# A nanobody against dTDP-4-dehydrorhamnose 3,5-epimerase

The starting design is a nanobody that sits against two loops and a short stretch of strand on dTDP-4-dehydrorhamnose 3,5-epimerase. Nothing here was assayed: the structures and all effects on binding are a model's predictions.

Target sequence: MINKKFTNRKIRDCNFEGVKFIEQDAYQDHRGYYYTVYDDTIDSKNNYVRDKISSSSKNVLRGIHGDYKTTKLITCVHGEVYCVIVDNREDSETFAEWSWEILSLHNRNILVLPPGVGLSYLILSESANILYKWAYDGDYPDIDEQFTLKWDDPILDIYWPIDKPILQPRDS

Starting nanobody: DVQLQESGGGLVQAGGSLRLSCAASGSISDLRSMGWWRQAPGKEREFVARIIGETYTLLADSVKGRFTISIDSAENTLALQMNRLKPEDTAVYYCFARDDQKYWGQGTQVTVSS

A model of the two together, with the target as the first chain:
Amino acid sequence: MINKKFTNRKIRDCNFEGVKFIEQDAYQDHRGYYYTVYDDTIDSKNNYVRDKISSSSKNVLRGIHGDYKTTKLITCVHGEVYCVIVDNREDSETFAEWSWEILSLHNRNILVLPPGVGLSYLILSESANILYKWAYDGDYPDIDEQFTLKWDDPILDIYWPIDKPILQPRDS
Amino acid sequence: DVQLQESGGGLVQAGGSLRLSCAASGSISDLRSMGWWRQAPGKEREFVARIIGETYTLLADSVKGRFTISIDSAENTLALQMNRLKPEDTAVYYCFARDDQKYWGQGTQVTVSS
Repeated sequence: MINKKFTNRKIRDCNFEGVKFIEQDAYQDHRGYYYTVYDDTIDSKNNYVRDKISSSSKNVLRGIHGDYKTTKLITCVHGEVYCVIVDNREDSETFAEWSWEILSLHNRNILVLPPGVGLSYLILSESANILYKWAYDGDYPDIDEQFTLKWDDPILDIYWPIDKPILQPRDS
Repeated sequence: DVQLQESGGGLVQAGGSLRLSCAASGSISDLRSMGWWRQAPGKEREFVARIIGETYTLLADSVKGRFTISIDSAENTLALQMNRLKPEDTAVYYCFARDDQKYWGQGTQVTVSS
């Protein structure tokens, strides 16, 4: 049994309580490579019940979205994104602060976000695909359990590498 | 390095008021946010109020409508006005500030008698 060798992972805590950042190697040979996105060594505490993929073109910005119920695992399976997370937990020492990471096919980095952390990303490549795994108990969060923050909110003061991202109306 | 020093704590009857102050050794305008936490005996430290960028304020549900947080730029102090105090508000109140680092004061005791 050699599966433990293929899941070399470096897990570190981020500045925000409960956020984890995961770096991992891929198994590679003459045919290409593969890597494990998820197994219970990442998170055995949460019941992941829904997987989603988004596909977006260059300069699209998605987010900032979140809720107070769902734990999310996020990774880029094609392309490259500038990912921004925001701590929207009102009693957190880091409330209204943000952090960024590059998620890409090449780095295979993974973010795990607890409830109350907002998620957004800007597509840097010609296109990108983001895989989400959602963990929650019971039903999908209702609209009033969700939040949206403006990408250019002056209180958040987020740095974005472009001025005019392509948005949907609720994100503007 | 920012040093924080609280003052204004004390003993007060239920229904009364107190005003806490927090003096900072550096300019408050250089801080990203400031706030107040409190800790009652045997409990974890809990959030009370914060102010971000001198204008955005947030209060915990348990104190909303009774407490007000403000900055006095001229005195370079953070204040917490506490009205209609309850015995449940009895705690050590800590001033908190943040830039790239976190800064905590040593705390000031507030005791609300019934």

Numbering runs sequentially along each chain, without an antibody scheme, and every mutation is in the binder. The binder's R32 and R98 form salt bridges with target E97. Its F96, K102 and W104, along with W37, surround target E93, and F47 rests on target D91. In CDR2, R50, I52, Y56 and L58 gather around target F95. This is our first working design, the one a variant must beat.

## Across the three CDRs

Can we say that S33Q+L58F+Q101N raises binding?

Result: No, it is predicted to lower it. L58 lay against target E90 and F95, while S33 and Q101 had no lasting contact. The variant has no reliable pose, so the contacts cannot tell us which mutation is responsible.

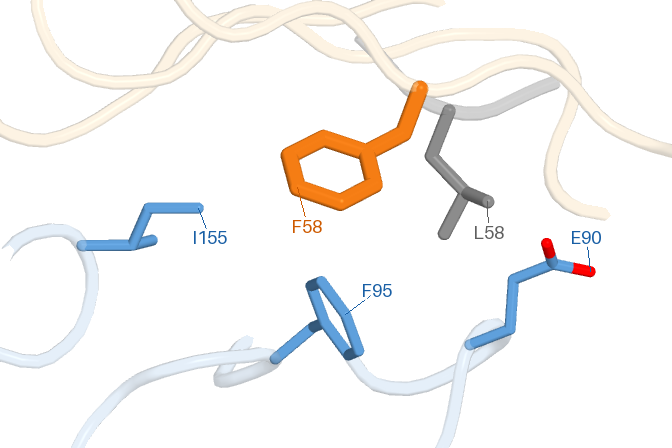
L58F beside target E90, F95 and I155, with the old side chain gray, the new one orange and the target blue. Throughout, dashed lines are the polar contacts of just the one model drawn; the discussion ignores those that don't recur across predictions.

If R32Y+L58N+R98Q were built, would it beat the working design?

Result: Probably not; it is expected to fall far short. Both arginines that paired with target E97 become neutral, and a polar asparagine replaces the leucine against target F95. Either loss could matter, and the model finds no convincing placement.

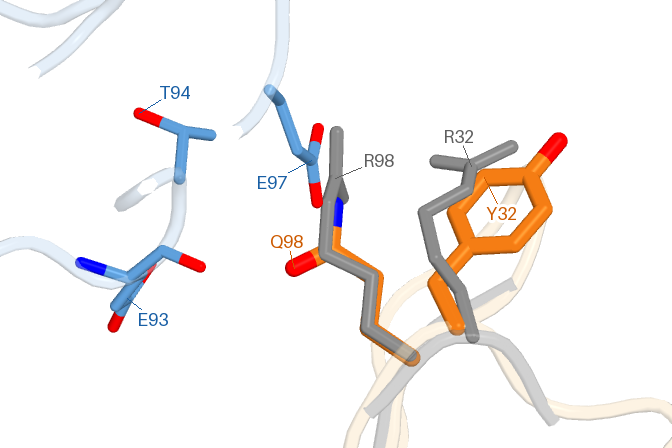
R32Y and R98Q laid onto the earlier pose, near target E93, T94 and E97.

What is the likely effect of R50S+F96N+R98K?

Result: Likely a large loss in binding, with the pose uncertain. Serine is probably too short to reproduce R50's hydrogen bonds to the backbone of target E90 and S92. Asparagine removes the ring against target E93, and lysine keeps R98's charge but changes its geometry. We cannot separate these effects.

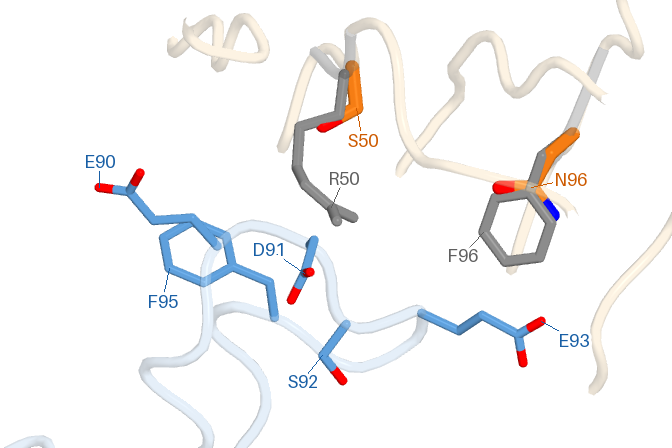
R50S and F96N laid onto the earlier pose, by target E90, D91, S92, E93 and F95.

## CDR2 and its surroundings

Does M34I+G53K+L58F enhance binding?

Result: Yes, predicted binding improves greatly, and this becomes the working design. G53 had no steady contact, whereas K53 forms a salt bridge with target D157 and a hydrogen bond to the backbone of target P154. F58 keeps the contact with target F95 but drops E90, and I34, like the methionine, makes no stable contact.

Elsewhere, binder I52 gains target I155 and binder W37 gains target D91 and S92. Binder Y56 leaves target F95, and K102 stops packing against target E93. Anchoring the second target loop is a plausible explanation, but no single mutation can take the credit. L58F has now appeared in both a loss and a gain.

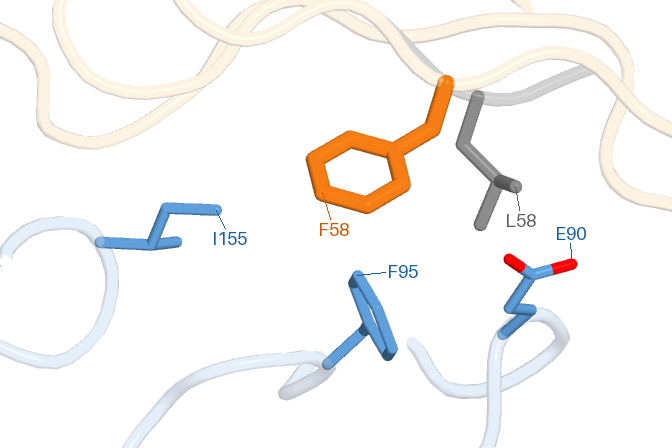
L58F with target E90, F95 and I155.

Should we prioritize T55K when choosing binders to make?

Result: Yes; predicted binding rises, and we carry it forward. Neither threonine nor lysine holds a contact here, although binder F58 now also touches target I155. Extra positive charge may suit this acidic surface from a distance, but that is an inference.

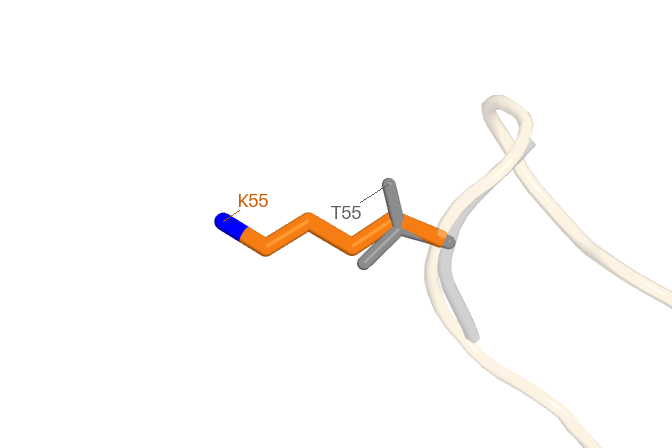
T55K, with no target residue near enough to draw.

## CDR3 and target E97

Can we say that D99N raises binding?

Result: No, computed binding is essentially flat. Aspartate and asparagine both only graze target E97, and binder F58 loses its contact with target I155. Removing a negative charge is evidently not enough at this position.

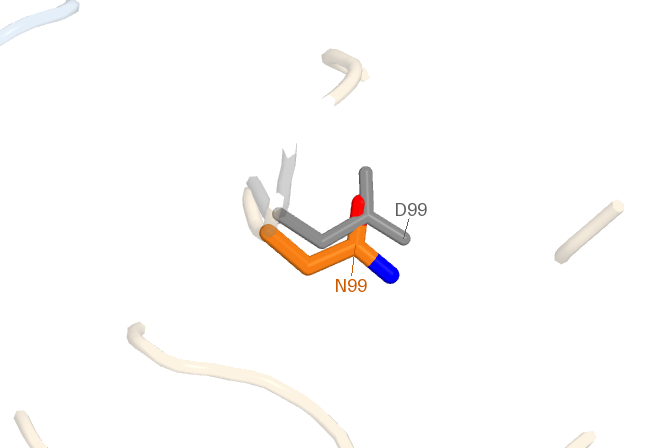
D99N, with no target residue in drawing range.

If R98S were built, would it outdo the working design?

Result: Probably not; it is expected to bind less well. Arginine lay along target E97 and paired with its charge, whereas serine hardly reaches it. Binder K102 switches its salt bridge from target E93 to E97, which apparently does not make up the loss.

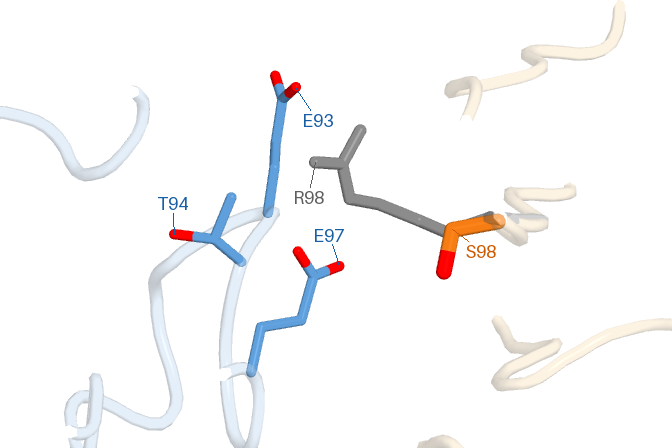
R98S near target E93, T94 and E97.

## Position 56 and the wider interface

What is the likely effect of Y56W?

Result: Likely no real change, so we keep tyrosine. Either ring rests on target P154 and I155. With tryptophan, binder K53 loses its hydrogen bond to target P154, and F58 its contact with target I155. The larger ring seems to fit without adding anything overall.

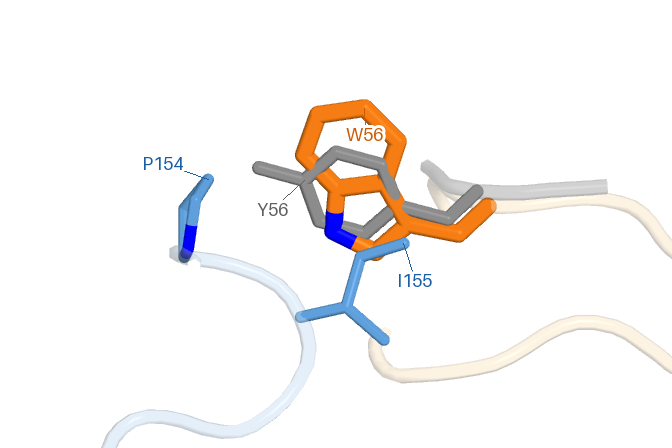
Y56W against target P154 and I155.

Does Y56F+F96I+R98W enhance binding?

Result: No, predicted binding drops sharply, and no dependable pose emerges. Tryptophan cannot supply R98's salt bridge to target E97, which may explain part of the drop. The ring against target E93 and the hydroxyl of Y56 go too, and their shares are unknown.

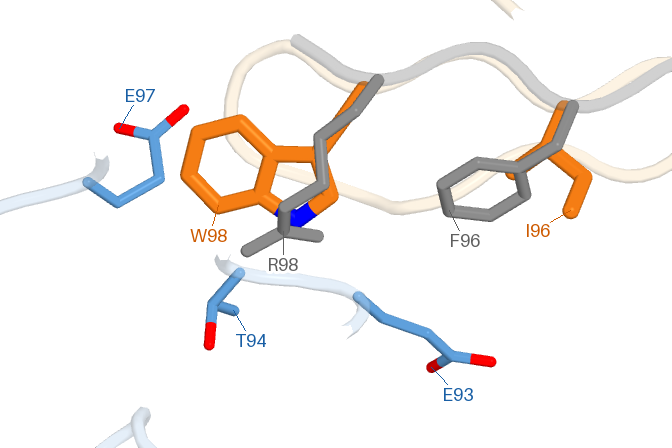
R98W and F96I near target E93, T94 and E97.

Should we prioritize R50K+R98V+D99E?

Result: No; computed binding falls steeply, and the placement is unresolved. Valine removes a charged partner of target E97, while D99E lengthens an acid beside it. Lysine keeps R50's charge but lacks the forked guanidinium group, which may be what lets it hold the backbone of target E90 and S92 together.

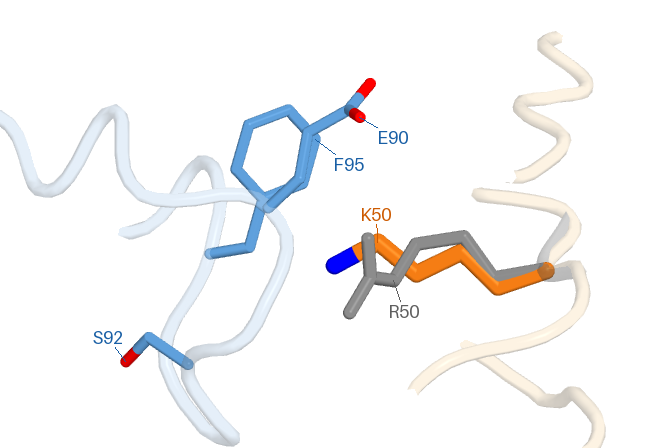
R50K laid onto the earlier pose, by target E90, S92 and F95.

Can we say that Y56L raises binding?

Result: No, it is predicted to lower it severely. This mutation alone leaves the model unsure where the nanobody sits. Since tryptophan was tolerated and leucine is not, target P154 and I155 seem to need a broad aromatic face rather than just a hydrophobic side chain.

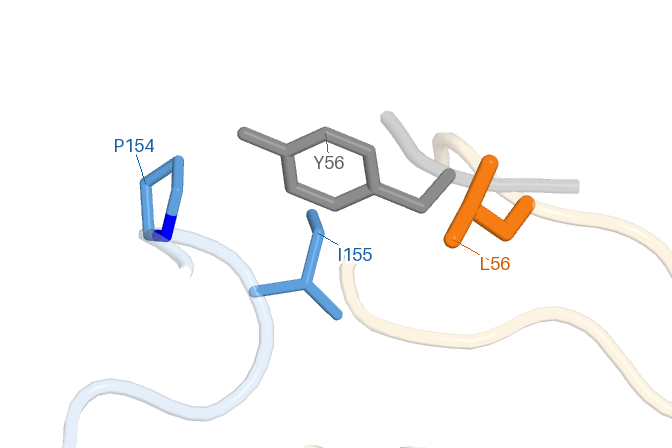
Y56L beside target P154 and I155.

## Around target E93 and E97

If R32Y+R98W+K102L were built, would it beat the working design?

Result: Probably not; it is expected to be far weaker, with no trustworthy pose. The original residues formed salt bridges, R32 and R98 to target E97 and K102 to target E93. Their uncharged, largely hydrophobic replacements are plausibly poor company for two carboxylates.

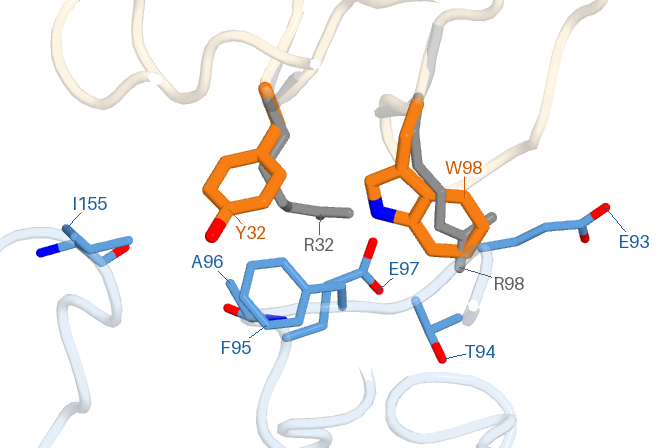
R98W and R32Y laid onto the earlier pose, near target E93 through E97 and I155.

What is the likely effect of K102S?

Result: Likely a gain in binding, and it joins the working design. The lysine's salt bridge to target E93 gives way to a hydrogen bond from serine. Perhaps a short side chain costs less to immobilize than a flexible lysine. A salt bridge is not automatically the better contact.

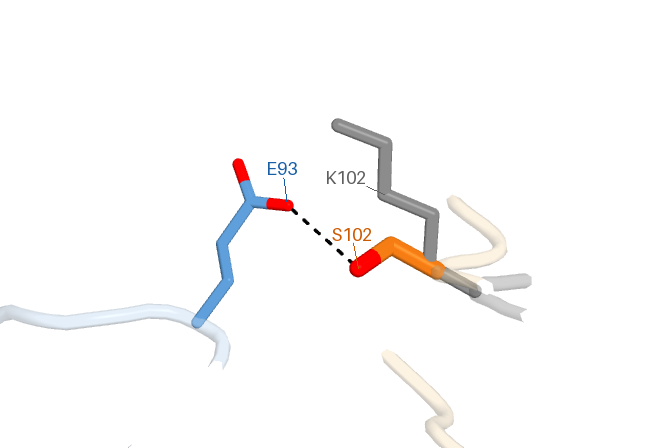
K102S with target E93.

Does R98L enhance binding?

Result: No, it reduces predicted binding. Leucine still lies against target E97 but cannot pair with its charge, and binder K53 loses its hydrogen bond to target P154. Together with R98S, this suggests that packing alone does not replace the arginine.

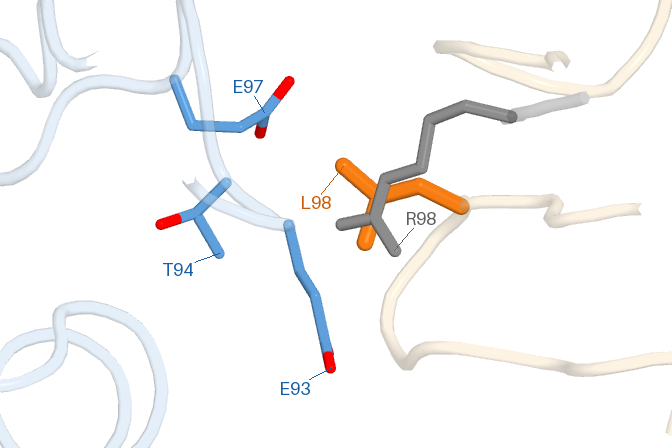
R98L near target E93, T94 and E97.

## Target F95 and the edges of the site

Should we prioritize R50L+I52T+Y56E?

Result: No; predicted binding falls heavily, and the pose is in doubt. Leucine cannot make R50's side-chain hydrogen bonds. Threonine offers target F95 and I155 less nonpolar surface than I52 did, and glutamate puts a charge where Y56's ring met target I155. Any of these could contribute.

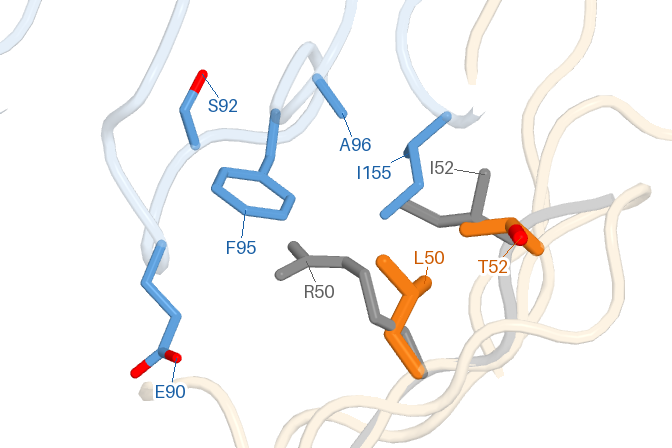
R50L and I52T laid onto the earlier pose, by target E90, S92, F95, A96 and I155.

Can we say that D30S raises binding?

Result: No, computed binding stays about level. Neither side chain at this CDR1 position keeps a contact with the target. As with D99N, removing an acid from the margin brings no clear benefit.

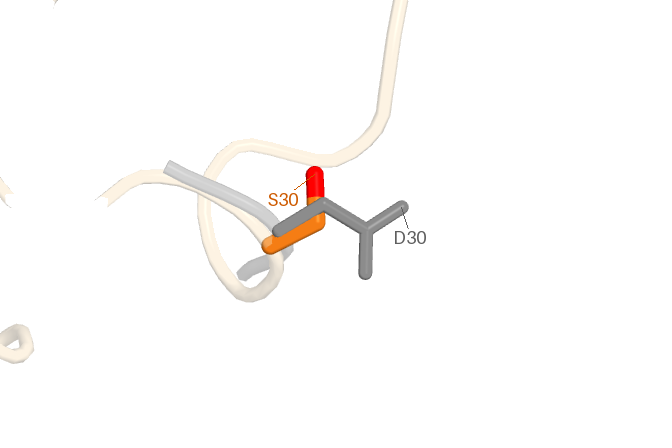
D30S, with no target residue close enough to show.

If R50Y+F58Y+D99E were built, would it outdo the working design?

Result: Probably not; it is expected to trail far behind, and the model cannot place it with confidence. R50Y removes the arginine that held the target backbone, F58Y adds a hydroxyl beside nonpolar target F95 and I155, and D99E extends an acid near target E97. Every R50 replacement has come with a large loss, though always alongside other mutations.

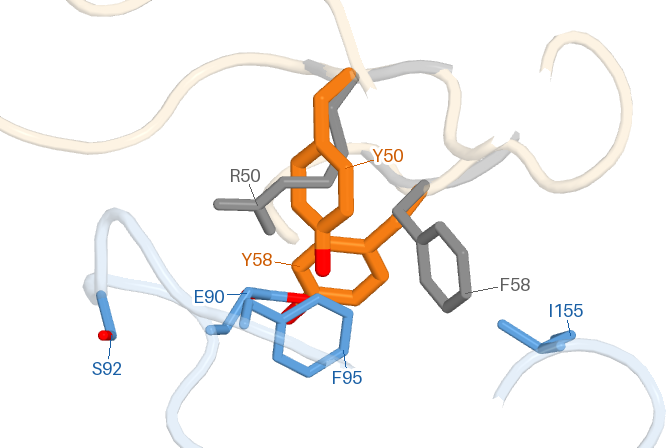
R50Y and F58Y laid onto the earlier pose, near target E90, S92, F95 and I155.

What is the likely effect of D99F?

Result: Likely no real change, so aspartate stays. It only brushed target E97, and phenylalanine finds no lasting contact. Accepting both asparagine and a bulky ring suggests that this position contributes little.

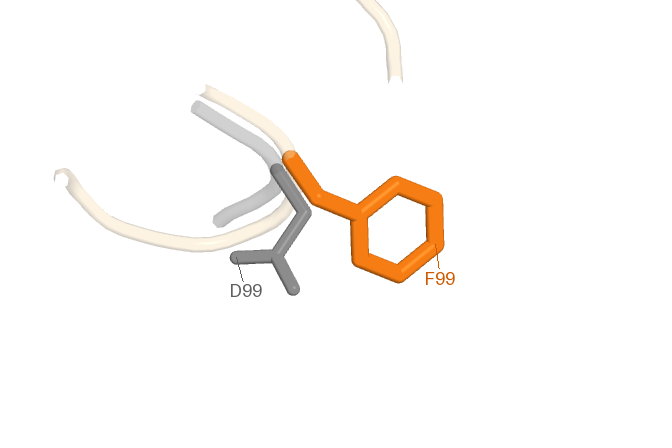
D99F, with no target residue near enough to draw.

## The whole interface

The best design carries M34I+G53K+T55K+L58F+K102S. It is predicted to bind far better than the start, and its modelled interface is confident.

Final nanobody: DVQLQESGGGLVQAGGSLRLSCAASGSISDLRSIGWWRQAPGKEREFVARIIKEKYTFLADSVKGRFTISIDSAENTLALQMNRLKPEDTAVYYCFARDDQSYWGQGTQVTVSS

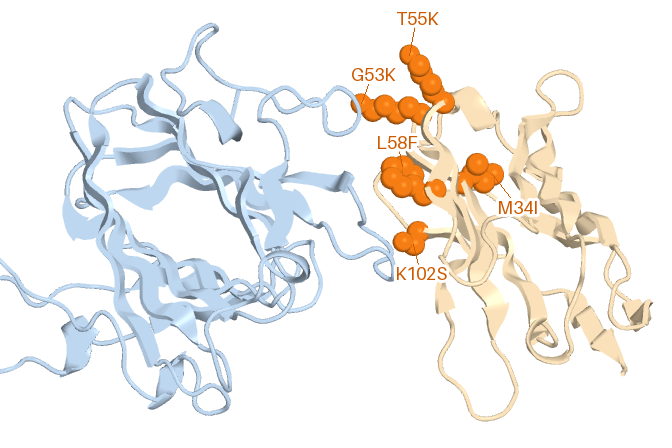
The final complex, with the target pale blue, the binder pale orange and the changed side chains as orange spheres.

What does this target want? Along its acidic loop and the adjoining strand, the predictions favor well-placed hydrogen-bond donors and positive charges. Binder R32 and R98 pair with target E97, and R50 holds the backbone of target E90 and S92. Of these, only R98 is tested alone. At target E93, the binder's small polar S102 is preferred to lysine, with F96 and W104 alongside. Framework W37 and F47 cover target E90 to S92.

At target F95 and I155, the favored design offers nonpolar I52 and F58, plus an aromatic ring at 56, where tyrosine and tryptophan do about equally well. Binder K53 reaches target D157 and the backbone of P154 and I155, although its benefit is not isolated. Lysine at 55 helps predicted binding without a steady contact.

The predictions argue against serine or leucine at 98, leucine at 56, and combinations that replace R50 or both arginines at target E97. They offer little reason to alter binder positions 30 and 99.